# Fitting a helical minibinder to Putative MerP

A glutamate in a loop, its carboxylate right next door to a greasy valine, is the most distinctive residue of this site on Putative MerP, a bacterial protein. The surrounding loops and a helix offer a similar mix of charged and aliphatic side chains.

Target sequence: MKILSILLIFWLGMGEGDKDIQKTEIKTSAVCDHCKERLDKALKEVEGLKYAFLDLKTFNLKVKYDAEIISLDEIRTLVSKIGYDADDVPANPASYDKLDGCCKKGAH

The starting minibinder, 88 residues long: SLMRMMIRMKMYMLLKRIRKIPGLSEAFKERVRAIIKSMEPTLEGARRAIEEIIRLAENEPGREEVVRLARETLREIEEEVRRLEAQQ

Structure prediction before any mutation:
Amino acid sequence: MKILSILLIFWLGMGEGDKDIQKTEIKTSAVCDHCKERLDKALKEVEGLKYAFLDLKTFNLKVKYDAEIISLDEIRTLVSKIGYDADDVPANPASYDKLDGCCKKGAH
Amino acid sequence: SLMRMMIRMKMYMLLKRIRKIPGLSEAFKERVRAIIKSMEPTLEGARRAIEEIIRLAENEPGREEVVRLARETLREIEEEVRRLEAQQ
Repeated sequence: MKILSILLIFWLGMGEGDKDIQKTEIKTSAVCDHCKERLDKALKEVEGLKYAFLDLKTFNLKVKYDAEIISLDEIRTLVSKIGYDADDVPANPASYDKLDGCCKKGAH
Repeated sequence: SLMRMMIRMKMYMLLKRIRKIPGLSEAFKERVRAIIKSMEPTLEGARRAIEEIIRLAENEPGREEVVRLARETLREIEEEVRRLEAQQ
């Protein structure tokens, strides 16, 4: 009885500090090292975005974020405004046109 | 817009920082959240929200830190608005 109560308190206490922290992956059209560098630069000062990592084998952006501060849809919108597709959110056309040729679809 | 998102994100970061100040009443923290949730995400909306937060903090222990963080947040928003407007 007492051991079960200790485990329950442990689990409730562990979750309290991280309840708004979310981890997910966003499919992107970003395919090269220059794309990764551009995303890293643009995303590094975004409030609530704790971590962003573009996997160059899958083209998924792995994100860790505080959902109280920023939503997943807002992260998708930021990626779009940088010039890349983000799941169902297409790249902002003006931003896409400004990308270097190696970062555009069909370059590889 | 990016400006509206940036303003909202900075204000919610302010809320998170305020929650960490020891001694503030839960009622005050709830009022701050309500102000931030309902504000217009514009520079003027953020100014009005910041002024209201500062006014409410007058009766709180730790009010000096609330005022400092709120004014710092507004200064950061003003700088980012200028930067984003200069890119247009």

Every structure and outcome here is computed, and none has been tested at the bench. Each candidate makes one or two replacements in the current lead, the best design so far, and is compared with it. Target residues are marked as such; all others belong to the binder.

## 1. L2A+R33Q

Leu2 in helix 1 shrinks to alanine, and Arg33 in helix 2 becomes neutral glutamine. The starting design has no reliable placement on the target, so neither has assignable contacts. The pair is predicted to be deleterious. This candidate cannot be placed either, leaving the loss unexplained.

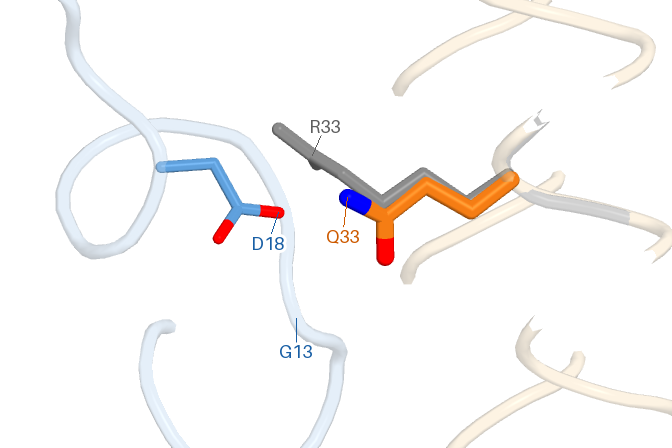
R33Q near target Gly13 and Asp18, with the old side chain gray, the new one orange and target residues blue. Only one of the repeated predictions is pictured each time, with dashes for its possible hydrogen bonds; the text counts only contacts that most of the models share.

## 2. L2H

Leu2, its partners unknown, now changes alone to a polar imidazole. The candidate is less likely to bind, by the model. No dependable pose emerges, though histidine is both less hydrophobic and a poorer helix former than leucine.

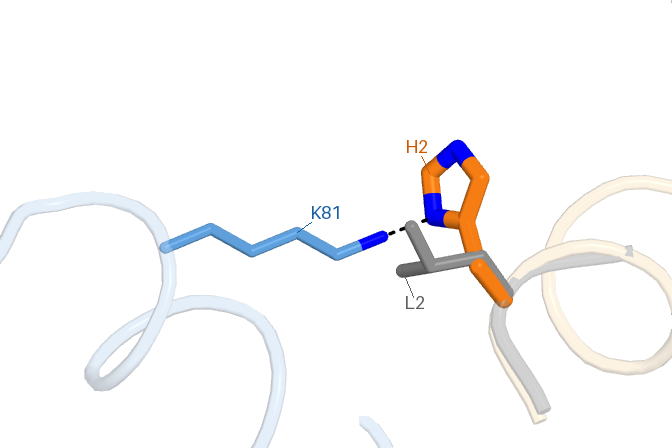
L2H beside target Lys81.

## 3. L2Q

The same leucine becomes glutamine, a flexible amide comfortable in helices. The result is inferior by the score. There are still no contacts to read, but two polar replacements now suggest that position 2 prefers hydrocarbon.

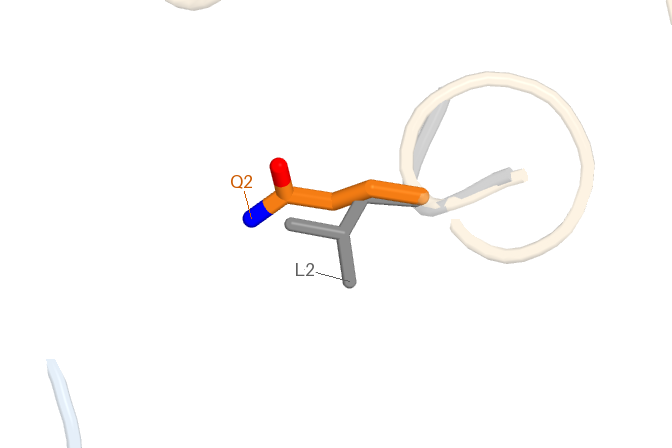
L2Q, with no target residue near enough to draw.

## 4. L2Y+R33Y

Tyrosines replace Leu2 and Arg33 in the still unplaced starting design. The change is predicted to be deleterious. Docking remains uncertain, and neither ring can be blamed separately.

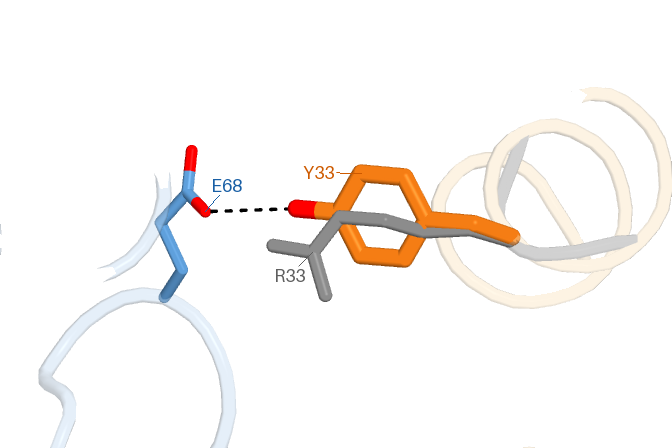
R33Y beside target Glu68.

## 5. M9N+R19E

In helix 1, Met9 becomes a short amide and Arg19 reverses its charge; neither has known partners. By the model, this candidate is less likely to bind, so the starting design remains the current lead. Asparagine's low helix propensity may contribute, but there is no trustworthy interface to inspect.

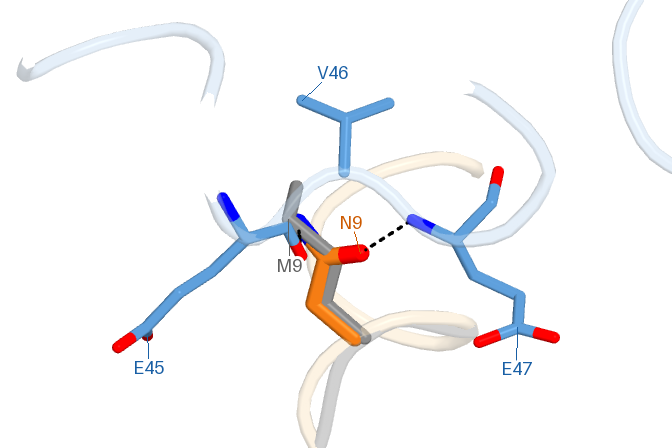
M9N with target Glu45, Val46 and Glu47.

## 6. M9Q+R33Q

Met9 and Arg33, both without assignable contacts, become glutamine. The candidate is superior by the score and becomes the current lead.

A well-defined pose appears, with Gln9 resting against target Ile69 and Ile70 and Gln33 making no lasting contact. Glutamine may suit position 9 because its methylenes can meet the isoleucines while its amide tolerates the polar surroundings. Still, the two replacements arrive together, so neither can claim the gain.

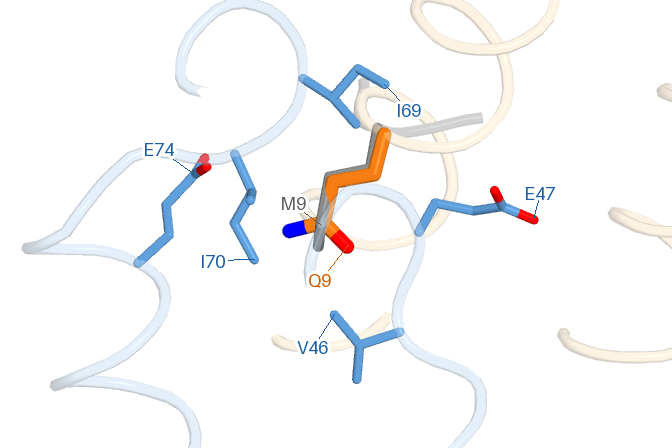
M9Q among target Val46, Glu47, Ile69, Ile70 and Glu74.

## 7. R8F+E76N

Phenylalanine replaces Arg8, which forms a salt bridge with target Glu74. Asparagine replaces Glu76 of helix 4, which lies near the like charge of target Glu47. The pair is predicted to be strongly deleterious. The pose becomes uncertain, and losing the salt bridge plausibly outweighs any relief from repulsion.

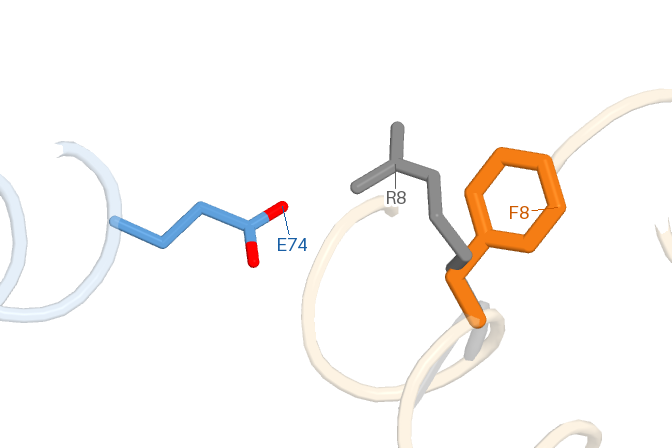
R8F beside target Glu74.

## 8. M5Y+R19F

Aromatic rings replace Met5, which lies against target Glu74, Thr77 and Leu78, and Arg19, which pairs with target Glu68. The candidate is far less likely to bind, by the model. It has no reliable placement: tyrosine may crowd the target helix, the missing ion pair may matter, or both.

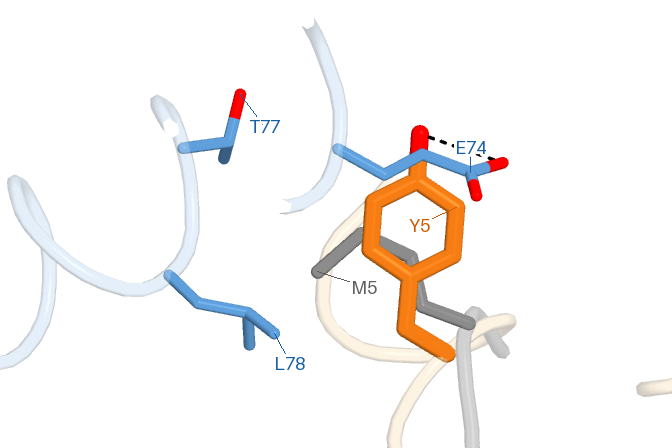
M5Y with target Glu74, Thr77 and Leu78.

## 9. Y12W+M13R

Along helix 1, Tyr12, touching target Glu68 and Ile69, becomes tryptophan. Met13, touching target Glu47 and Ile69, becomes arginine. The pair is predicted to be beneficial and is carried forward.

Trp12 keeps the tyrosine's partners and also reaches target Glu47, against which Arg13 rests. The binder shifts: Gln9 leaves the target isoleucines to contact target Glu47 and hydrogen-bond to its backbone, while Lys16 takes over from Lys10 as that glutamate's salt-bridge partner. The broader indole probably helps span the two target loops, and extra positive charge should suit them, though these effects are not separated.

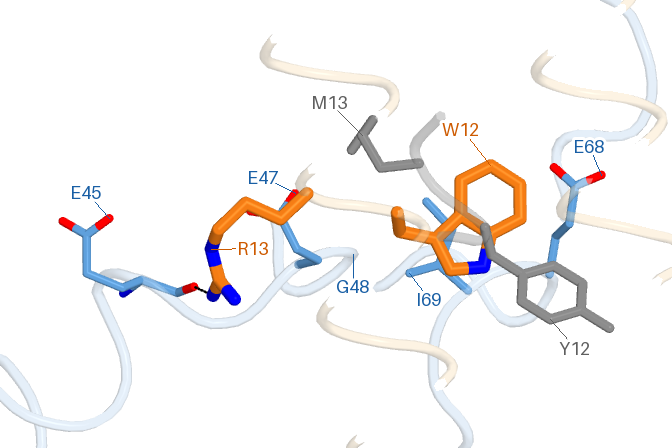
Y12W+M13R with target Glu45, Glu47, Gly48, Glu68 and Ile69.

## 10. R8V+K16R

Valine replaces Arg8, now hydrogen-bonded to the backbone of target Glu68 and Ile69. Arginine replaces Lys16, which touches and pairs with target Glu47. The result is far inferior by the score, and the placement becomes unreliable. Valine cannot donate those hydrogen bonds, which makes it the likelier culprit, although the bulkier cation at 16 may contribute.

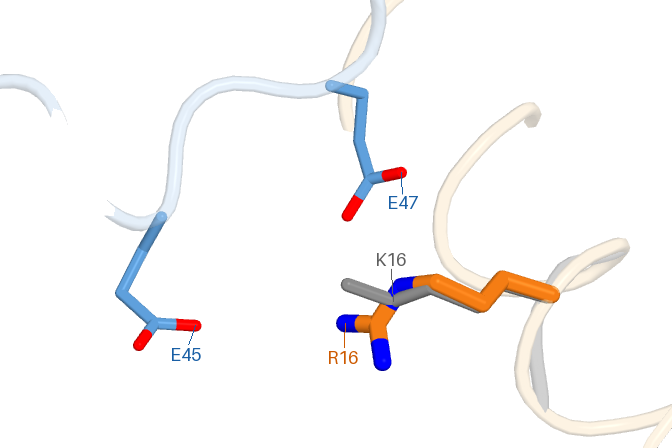
K16R near target Glu45 and Glu47.

## 11. M5S+R13Y

Met5, on target Glu74, Thr77 and Leu78, shrinks to serine, while Arg13, on target Glu47, becomes tyrosine. The change is predicted to be highly deleterious. No clear pose survives; serine is presumably too small to cover the helical patch, and tyrosine removes a positive charge beside an acid.

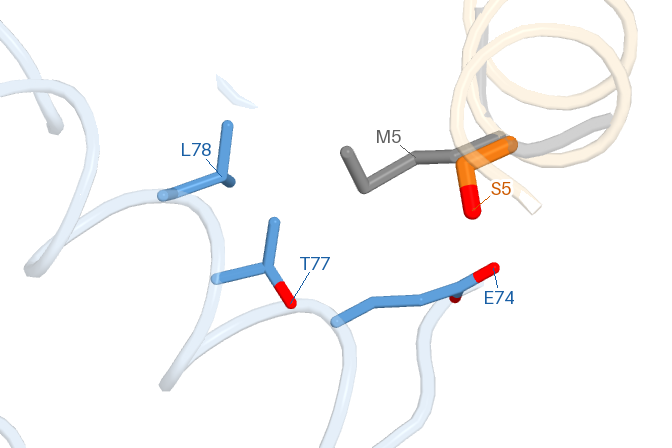
M5S with target Glu74, Thr77 and Leu78.

## 12. L2N+M5Y

Leu2, which only grazes target Lys81, becomes asparagine, and Met5, on the target helix, again becomes tyrosine. By the model, binding is much less likely. The docking is again unresolved. Both candidates carrying Tyr5 fare badly, hinting at a poor fit, though neither tests it alone.

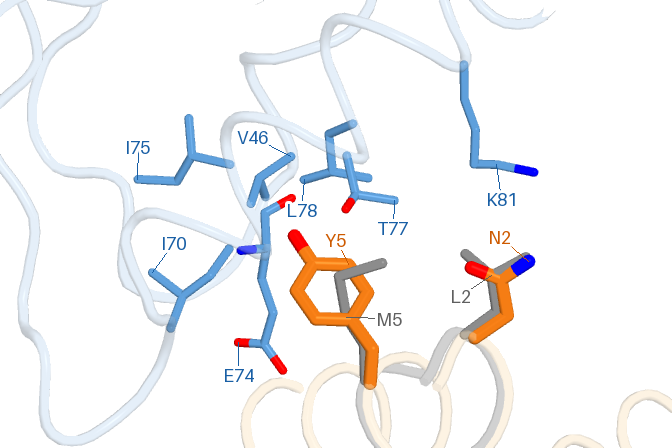
L2N+M5Y with target residues including Glu74, Thr77, Leu78 and Lys81.

## 13. K16Q+K37R

Glutamine replaces Lys16, the partner of target Glu47. Arginine replaces Lys37 of helix 2, which lies against target Glu68 in a salt bridge. The candidate is far inferior by the score and cannot be placed with confidence. Neutralizing position 16 is the obvious suspect, but position 37 may also need lysine's shape.

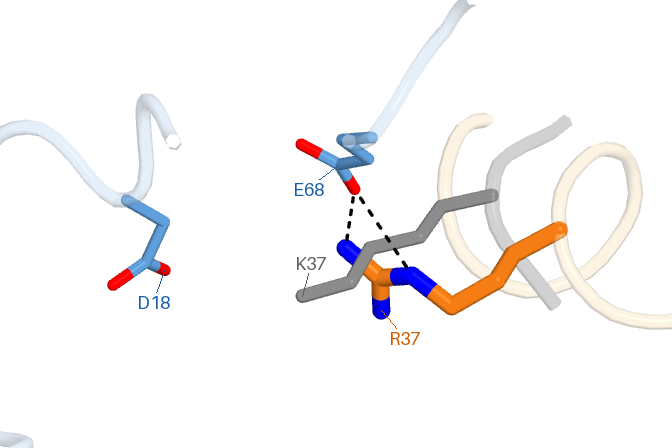
K37R near target Asp18 and Glu68.

## 14. Q33R

Gln33, now just brushing target Glu68, reverts to the original arginine. This is predicted to be beneficial, and the candidate becomes the current lead.

Arg33 forms salt bridges with target Asp18 and Glu68. Here the gain belongs to one replacement, most likely because a long cation can engage both acids. In hindsight, this points toward Gln9 as the useful half of candidate 6, although the background has since changed.

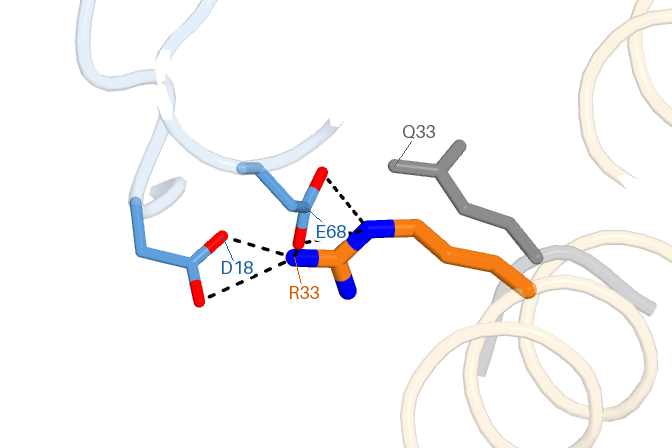
Q33R with target Asp18 and Glu68.

## 15. W12L+R13Q

Trp12, against target Glu68 and Ile69, becomes leucine, and Arg13, against target Glu47, becomes glutamine. The model makes this candidate far less likely to bind.

Leu12 reaches only target Ile69, while Gln13 touches target Glu47 and Ile69. The binder shifts, and Gln9 gives up target Val46 and its hydrogen bond to the target Glu47 backbone, returning to the isoleucines. Lys10 again replaces Lys16 in the salt bridge. This largely undoes the rearrangement of candidate 9, suggesting that Trp12 and Arg13 together hold the preferred register.

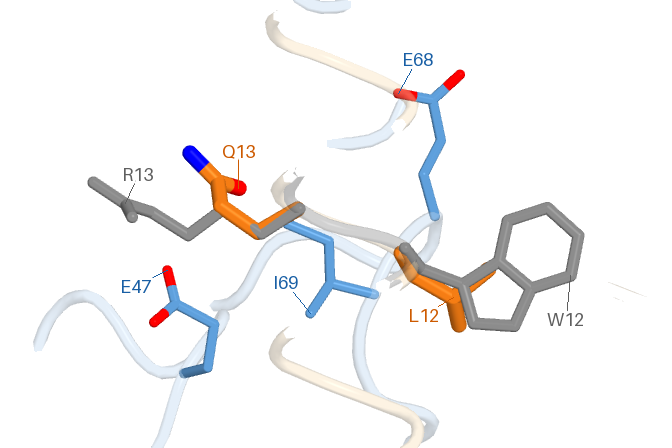
W12L+R13Q with target Glu47, Glu68 and Ile69.

## 16. Q9R+R33K

Arginine replaces Gln9, which nestles against target Val46 and Glu47 and bonds to the latter's backbone. Lysine replaces Arg33, the partner of target Asp18 and Glu68. The pair is predicted to be severely deleterious. The pose loses definition despite the added positive charge; perhaps arginine is too large at 9, or lysine too short at 33.

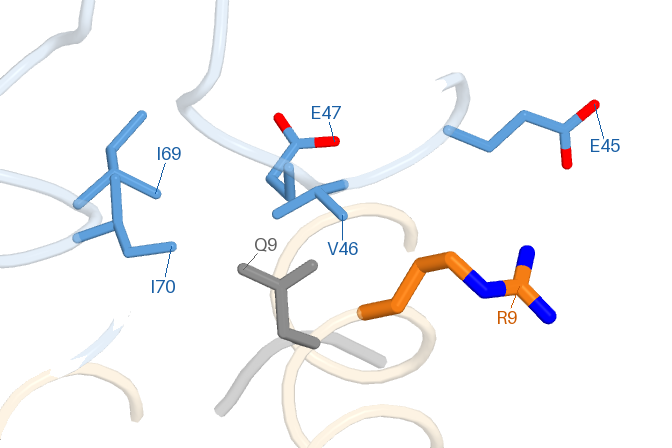
Q9R among target Glu45, Val46, Glu47, Ile69 and Ile70.

## 17. M5Q+R13K

Met5, on target Glu74, Thr77 and Leu78, becomes a similarly sized glutamine, and Arg13, on target Glu47, becomes lysine. By the score, the result is greatly inferior, and no dependable pose remains. With length at 5 and charge at 13 roughly preserved, the loss may reflect polarity at 5 or the missing guanidinium at 13.

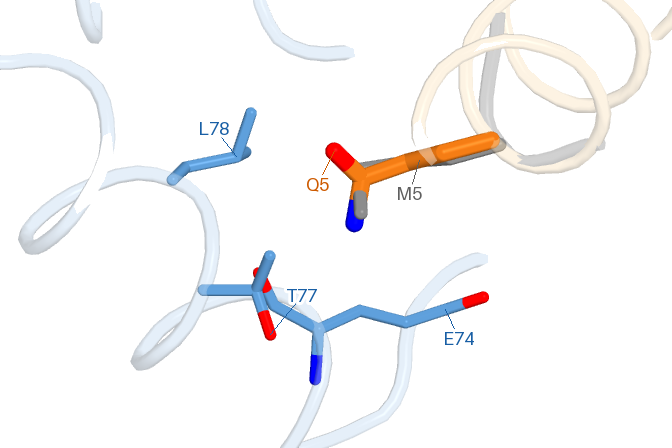
M5Q with target Glu74, Thr77 and Leu78.

## 18. L2F+M5I

Leu2, now resting on target Lys81, becomes phenylalanine. Met5, on target Glu74, Thr77 and Leu78, becomes isoleucine. The candidate is more likely to bind, by the model, and takes over as the current lead.

Phe2 covers target Leu78 as well as Lys81, Ile5 keeps the methionine's partners, and Lys16 gains packing against target Glu47. Unlike the small or polar-tipped residues tried earlier at these positions, both offer substantial, purely nonpolar side chains. That probably suits the target helix, though the credit cannot be divided.

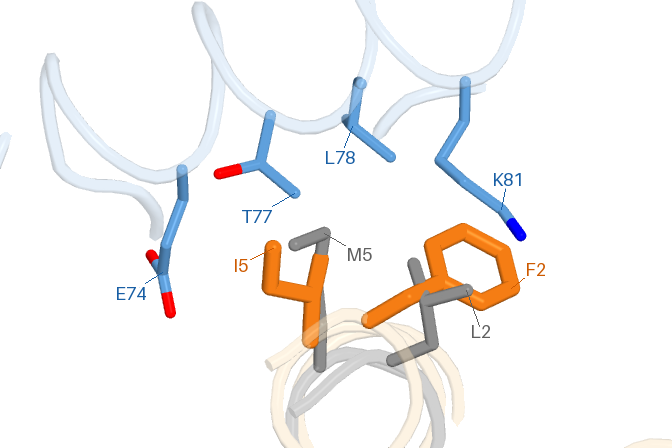
L2F+M5I with target Glu74, Thr77, Leu78 and Lys81.

## 19. R13P

Proline replaces Arg13, which now hydrogen-bonds to the backbone of target Glu45 and lies against target Glu47 in a salt bridge. The replacement is predicted to be strongly deleterious.

Pro13 still touches target Glu47 but makes neither polar interaction. Elsewhere, Arg8 loses its hydrogen bond to the target Ile69 backbone, Trp12 its contact with target Glu68, and Lys16 its packing against target Glu47. Proline lacks a backbone NH and probably distorts helix 1, which would explain why the damage spreads.

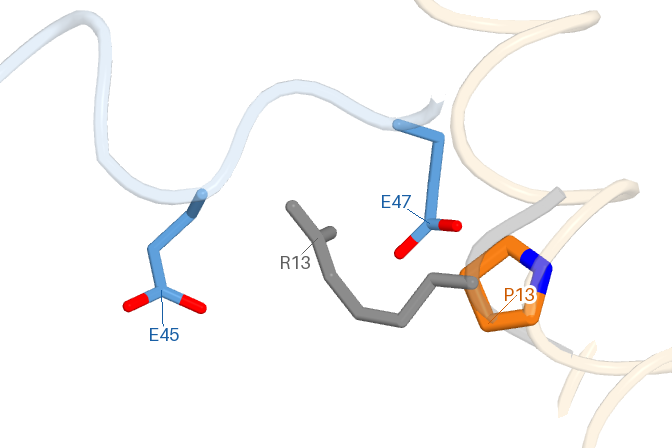
R13P near target Glu45 and Glu47.

## The resulting design and what the target wants

Candidate 18 is the best overall, far superior to the start by the score and with a confidently predicted interface. It carries L2F+M5I+M9Q+Y12W+M13R, with Arg33 restored.

Final sequence: SFMRIMIRQKMWRLLKRIRKIPGLSEAFKERVRAIIKSMEPTLEGARRAIEEIIRLAENEPGREEVVRLARETLREIEEEVRRLEAQQ

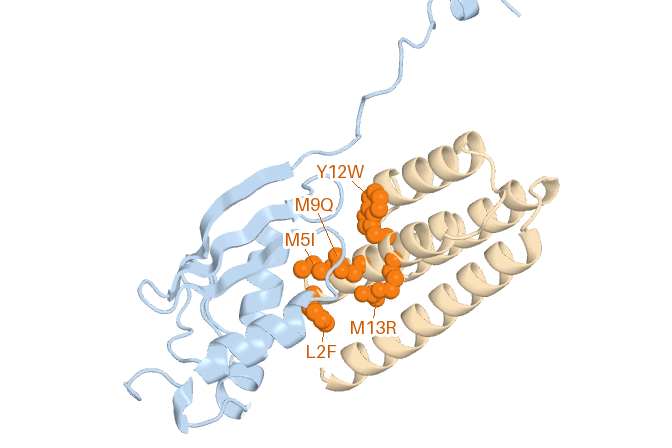
The whole final complex, with the target pale blue, the binder pale orange and side chains that differ from the start as orange spheres.

The predictions favor an interface carried mainly by helix 1, beginning with hydrophobic side chains: Phe2 over target Leu78 and Lys81, and Ile5 over target Glu74, Thr77 and Leu78. In the middle they favor glutamine at 9, bonded to the target Glu47 backbone, and a broad aromatic at 12, reaching from target Glu47 to Glu68 and Ile69.

Around these, they favor cations matched to particular acids. Arg8 pairs with target Glu74 and bonds to the target Ile69 backbone, Arg13 and Lys16 engage target Glu47, and Arg33 and Lys37 reach from helix 2 to target Glu68.

The predictions disfavor small or polar residues, tyrosine included, at 2 and 5, as well as removal of the interface cations and proline within helix 1. Even lysine and arginine should not be assumed interchangeable. Since most replacements come in pairs, the firmest predicted preferences are those tested singly: leucine over histidine or glutamine at 2, arginine over glutamine at 33, and arginine over proline at 13.